User: The target is a DNA-binding helix-turn-helix protein from Bifidobacterium, and the site mixes arginines and lysines with histidines, glutamines and a few hydrophobic groups. How can a nanobody accommodate both the charged tips of these side chains and their nonpolar surfaces?

Target sequence: MMMIQNLRKLMRANHVKQRELASVLGVSEQAVSDKFHGRTNFTLRDLSRIADYFDVSLDYLTGRSDYAKPLEVA

Starting nanobody: QLQLQESGPGLVKPSETLSLTCTVSGGSISTRGLAWGWIRQPPGKGLEWIGDIQDSGIILYNPSLENRVTISVDTSKNQFSLKLSSVTAADTAVYYCARFDLEGDENIDSAVRGQGTLVTVSS

Reply: The structures and binding effects discussed here are all computed, not measured. Numbering runs sequentially along each chain, without an antibody scheme.

At the start, target Arg12 forms salt bridges with binder Asp52 and Glu106 and lies against binder Trp49, Phe100 and Ile108. The binder's CDR2 loop covers target Gln5 and Arg8, while CDR3 reaches target Lys17, Phe36 and His37. Each variant is made from, and compared with, the best design so far, called the baseline.

User: Binder Ile58, in CDR2, rests against target Gln5. What does Ile58Ser do?

Reply: Predicted affinity is lower, so Ile58 stays. No reliable bound arrangement emerges, but serine may offer too little nonpolar surface to cover the glutamine.

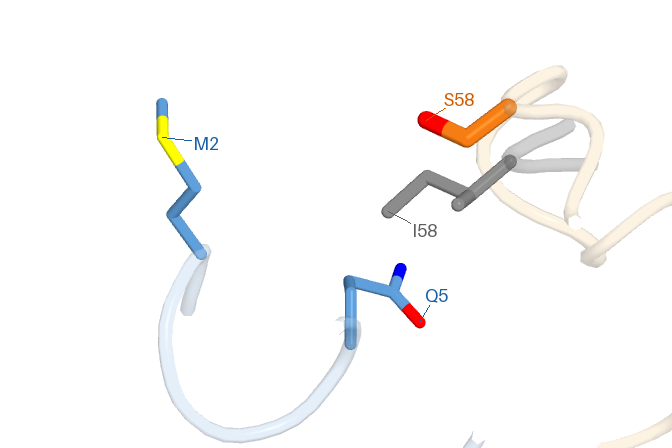
Ile58Ser near target Met2 and Gln5, with the old side chain gray, the new one orange and target residues blue. Only one of the repeated predictions is pictured each time, with dashes for its possible hydrogen bonds; the text goes by what most predictions agree on, which may be fewer bonds.

User: In CDR3, Glu106 forms salt bridges with target Arg8 and Arg12 and touches target Phe36. What about Glu106Gln?

Reply: The calculation favors it, and it becomes the baseline. Glutamine hydrogen-bonds to both arginines and lies against target Arg8, Met11 and Phe36. The backbone of binder Leu102 switches its hydrogen bond from target His37 to Arg8, and binder Glu103 takes up the histidine. A neutral amide probably costs less to bury beside hydrophobic groups while still satisfying the arginines.

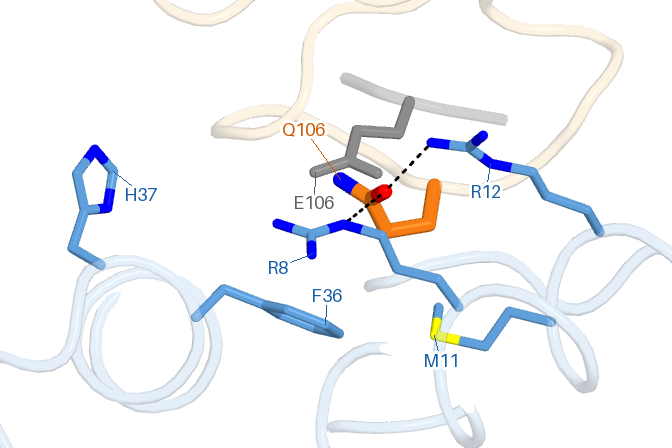
Glu106Gln among target Arg8, Met11, Arg12, Phe36 and His37.

User: With Glu103 bonded to target His37 and Gln106 to those arginines, how does Glu103Asp+Gln106Phe fare?

Reply: It is strongly disfavored by the calculation and is dropped, with no dependable placement on the target. Phenylalanine cannot reproduce the amide's hydrogen bonds, and aspartate has less reach than glutamate. Either could be responsible.

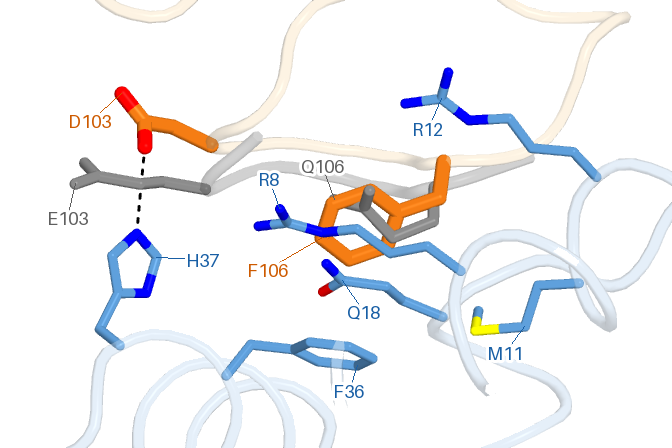
Glu103Asp+Gln106Phe with target Arg8, Arg12, Phe36 and His37.

User: Gly104 in CDR3 only grazes target Gln18. What happens with Gly104Leu?

Reply: Predicted affinity is essentially unchanged, and glycine stays. The leucine finds no lasting partner, which may explain the indifference, although the backbone bond of binder Leu102 returns from target Arg8 to His37.

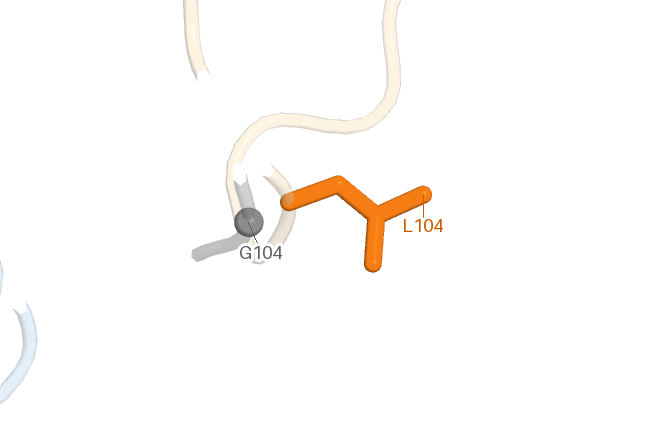
Gly104Leu, with no target residue near enough to draw.

User: Asn107, also in CDR3, lies along target His15, Val16 and Lys17 and hydrogen-bonds to that histidine's backbone. And Asn107Gln?

Reply: This substitution is predicted to destabilize the complex and is not kept. Glutamine touches the same residues but loses the hydrogen bond, suggesting that its extra methylene puts the amide out of position.

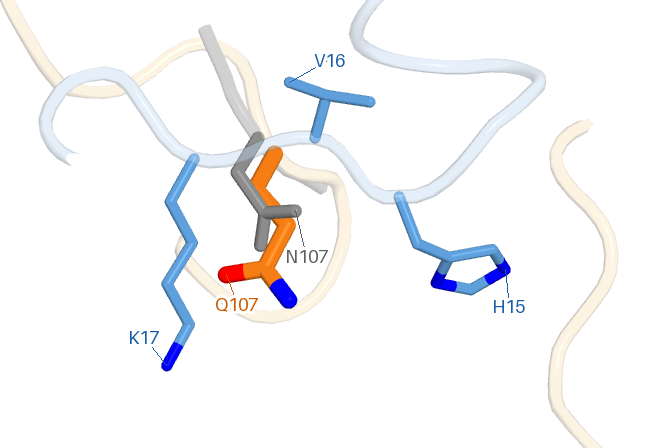
Asn107Gln beside target His15, Val16 and Lys17.

User: Leu102 meets target Arg8 through packing and a backbone bond, while Ile108 touches target Arg12 and His15. What comes of Leu102Trp+Ile108Leu in CDR3?

Reply: Predicted affinity is much lower, so the baseline stands. The bound geometry is uncertain. A bulky indole might crowd target Arg8, or the shifted branch might fit poorly against target Arg12, but the two effects cannot be separated.

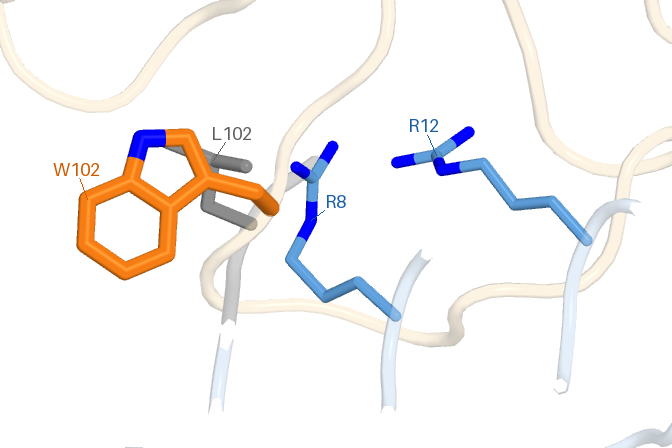
Leu102Trp beside target Arg8 and Arg12.

User: Phe100 in CDR3 lies against target Arg12. How does Phe100Val compare?

Reply: It is disfavored by the calculation, and Phe100 remains. Valine hardly reaches the arginine, and binder Leu102 loses its backbone bond to target Arg8. Binder Asp52 gains packing against target Arg12 and binder Asp109 bonds to target His15, apparently without making up for the ring's broad face.

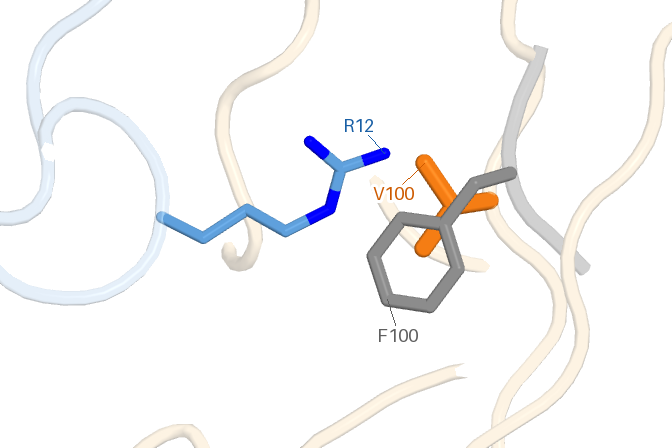
Phe100Val next to target Arg12.

User: Ile58 covers target Gln5, and Asn107 bonds to the backbone of target His15. What about Ile58Val+Asn107Leu?

Reply: The pair is predicted to destabilize the complex greatly and is discarded. Its contacts cannot be assigned with confidence. Leucine has no side-chain hydrogen bond to offer and valine trims the packing surface, so both could contribute.

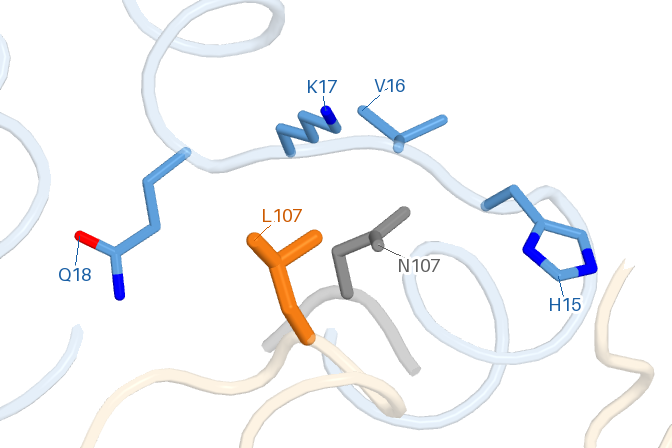
Asn107Leu with target His15, Val16, Lys17 and Gln18.

User: In CDR2, Asp52 pairs with target Arg12, and Leu60 touches target Gln5 and Arg8. What does Asp52Gln+Leu60Trp give?

Reply: Much lower predicted affinity, so neither is kept. There is no trustworthy bound model. Neutralizing the aspartate removes a salt bridge, and tryptophan may be too large to sit against the target helix.

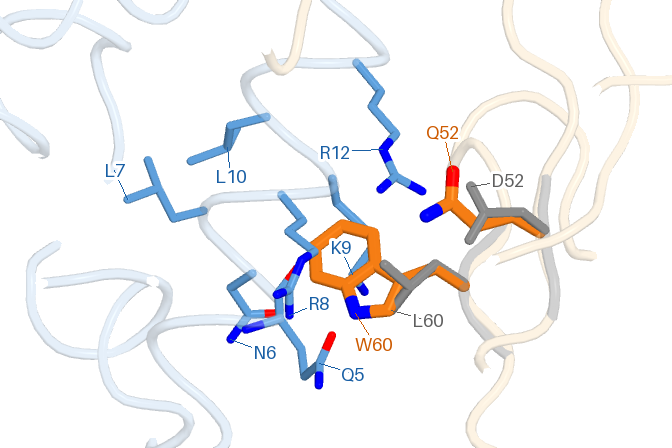
Asp52Gln+Leu60Trp laid onto the baseline's pose, near target Gln5, Arg8, Lys9 and Arg12.

User: Asp105 in CDR3 touches target Lys17 and Gln18 and bonds to the latter's backbone, much as Asn107 does with target His15. How does Asp105Ser+Asn107Leu do?

Reply: The calculation strongly disfavors it and settles on no clear arrangement, leaving the baseline in place. Both bonds to the target backbone may be lost. Asn107Leu appears in two disfavored pairs, which casts suspicion on it without isolating it.

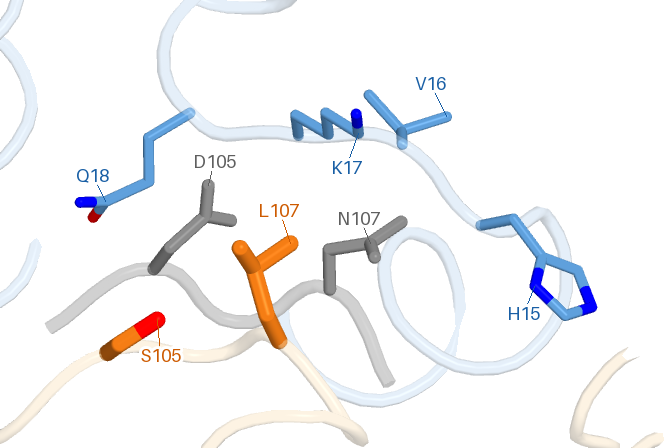
Asp105Ser+Asn107Leu along target His15, Val16, Lys17 and Gln18.

User: Glu103 touches and hydrogen-bonds to target His37. What is the effect of Glu103Ser?

Reply: It is predicted to stabilize the complex and joins Glu106Gln in the baseline. Serine still touches the histidine but loses the hydrogen bond, so the contacts do not explain the gain. Perhaps a small neutral group is cheaper to strip of water.

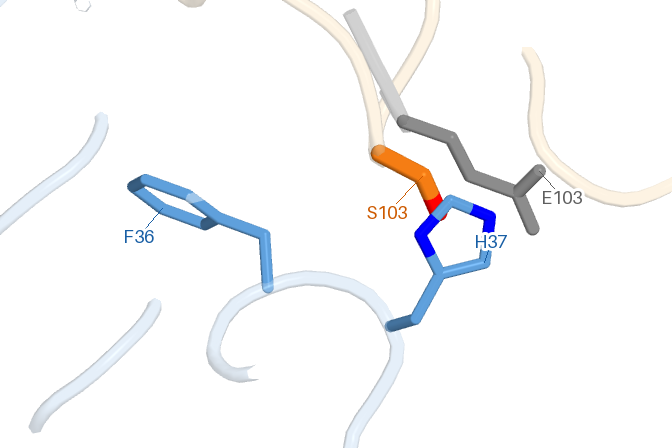
Glu103Ser near target Phe36 and His37.

User: Phe100 still rests on target Arg12. What about Phe100Tyr?

Reply: Predicted affinity stays about level, and phenylalanine is retained. Tyrosine meets the same arginine, so the ring presumably does the work and the hydroxyl adds little.

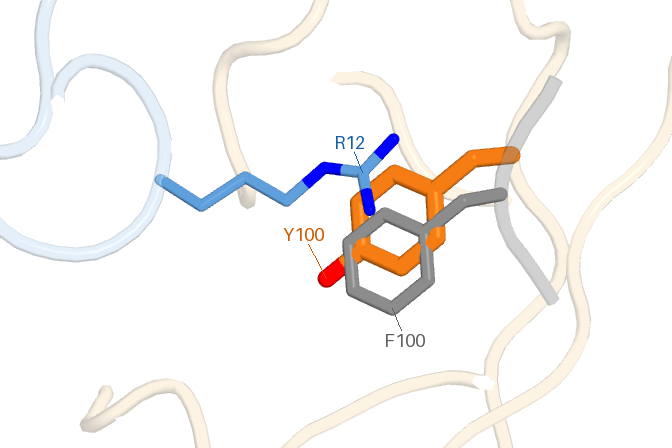
Phe100Tyr beside target Arg12.

User: Gly104 skims target Gln18, while Asn107 now bonds to the backbones of target His15 and Val16 and touches target Lys17. What happens with Gly104Asn+Asn107Asp?

Reply: Predicted affinity is higher, and both enter the baseline. Asn104 hydrogen-bonds to target Ser33, and Asp107 trades the backbone bonds for a salt bridge with target Lys17. Binder Gln106 and the backbone of binder Ser103 gain bonds to target Gln18, and the backbone of binder Asp105 gains one to target Arg12. Some packing against target Gln5, Lys17 and His37 is lost. The wider polar network plausibly outweighs that loss, though neither substitution can take the credit alone.

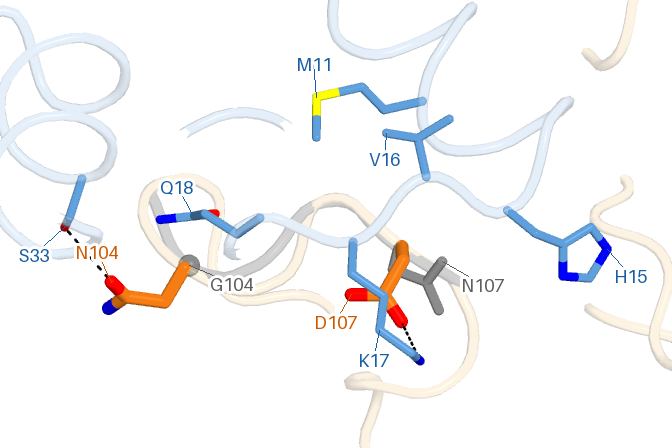
Gly104Asn+Asn107Asp with target His15, Val16, Lys17, Gln18 and Ser33.

User: With Asp107 paired to target Lys17, what does Asp107His do?

Reply: It is predicted to destabilize the complex severely, so aspartate stays. Histidine lies along target His15, Val16 and Lys17 and bonds to the His15 backbone, but the salt bridge disappears. So do the bonds from binder Ser103, Asn104 and Asp105 to target Gln18, Ser33 and Arg12, although Asp105 finds other contacts. The charge pair may therefore help position the whole loop.

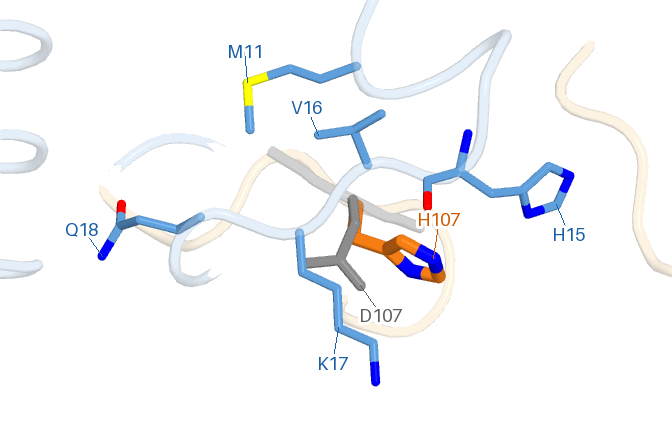
Asp107His near target His15, Val16, Lys17 and Gln18.

User: How does Phe100Ile, replacing the ring against target Arg12, fare in this baseline?

Reply: It is heavily disfavored by the calculation and is not adopted. Isoleucine still touches the arginine, but binder Leu102 loses its hold on target Arg8. Binder Leu60 replaces Pro63 against target Lys9, and binder Asp109 bonds to target His15. Taken with valine and tyrosine, this suggests that a flat aromatic face suits the arginine and supports the loop better than a branched aliphatic group.

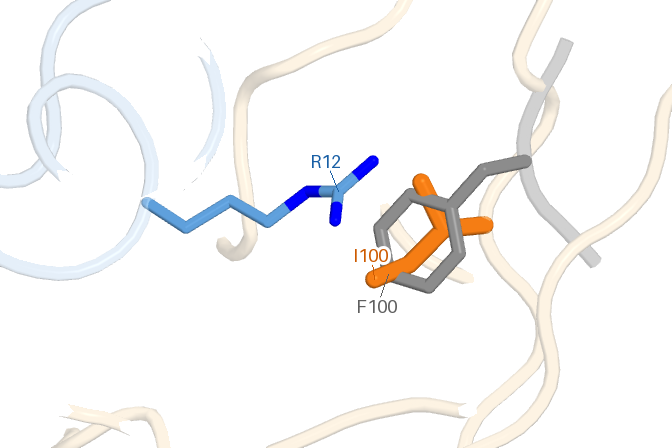
Phe100Ile next to target Arg12.

User: In CDR2, Asp52 has its salt bridge to target Arg12, and Gln54 hydrogen-bonds to target Gln5. What about Asp52Ser+Gln54Leu?

Reply: Predicted affinity falls steeply, and the baseline holds. No convincing binding geometry is found, but serine lacks the charge and leucine the amide that those contacts need. Both variants that replace Asp52 fare poorly, though each carries a second substitution.

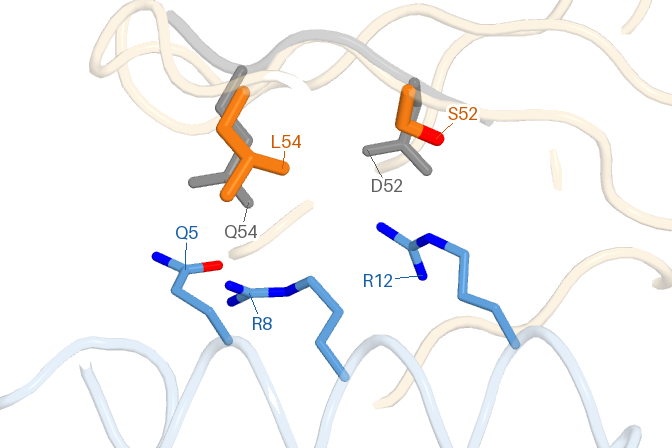
Asp52Ser+Gln54Leu laid onto the baseline's pose, with target Gln5, Arg8 and Arg12.

User: Gln106 hydrogen-bonds to target Arg8 and Gln18, and through its backbone to target Arg12, while touching target Met11 and Phe36. What does Gln106Leu do?

Reply: The calculation strongly disfavors it, so glutamine remains. Leucine fits against target Met11, Gln18 and Phe36 but makes none of those hydrogen bonds. Backbone bonds from binder Leu47 to target His15 and from binder Ser103 to target Gln18 also vanish, while new contacts appear at target Gln5 and His15. Hydrophobic packing alone seems insufficient here.

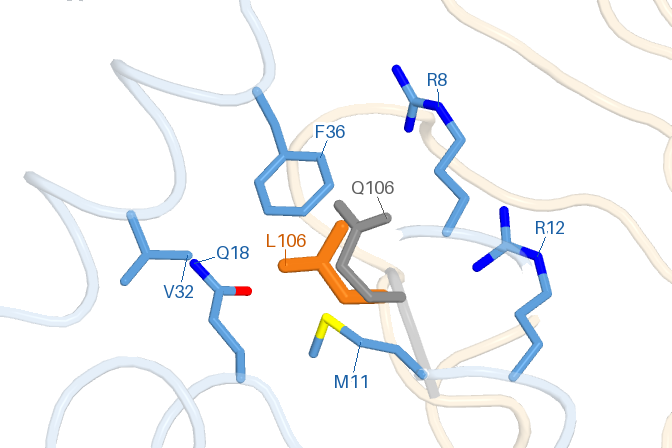
Gln106Leu among target Arg8, Met11, Arg12, Gln18 and Phe36.

User: Which design comes out best overall?

Reply: The one carrying Glu103Ser+Gly104Asn+Glu106Gln+Asn107Asp, all in CDR3. Its predicted affinity is far higher than the starting nanobody's, and its interface is modelled with moderate confidence.

Final sequence: QLQLQESGPGLVKPSETLSLTCTVSGGSISTRGLAWGWIRQPPGKGLEWIGDIQDSGIILYNPSLENRVTISVDTSKNQFSLKLSSVTAADTAVYYCARFDLSNDQDIDSAVRGQGTLVTVSS

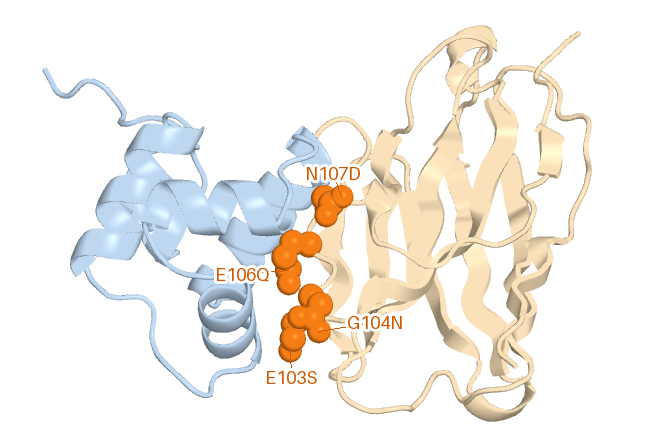
The whole final complex, with the target pale blue, the binder pale orange and side chains that differ from the start as orange spheres.

User: What does this target want from a binder?

Reply: The predictions favor surrounding target Arg12 with an aromatic ring at binder position 100, nonpolar support from binder Trp49 and Ile108, and probably a carboxylate at 52. They favor a neutral amide at 106, which can hydrogen-bond while lying against target Met11 and Phe36. They also favor serine over glutamate at 103, and Asp107 facing target Lys17 together with Asn104 reaching target Ser33. Negative charge thus appears useful at particular positions, not everywhere on this basic surface.

In CDR2, they support keeping Ile58 against target Gln5 and, less certainly, binder Gln54 and Leu60. They argue against branched aliphatic residues at 100, purely hydrophobic ones at 106, and glutamine or histidine at 107. Leucine at 107 and tryptophan at 60 or 102 also look unfavorable, though that evidence comes only from paired substitutions.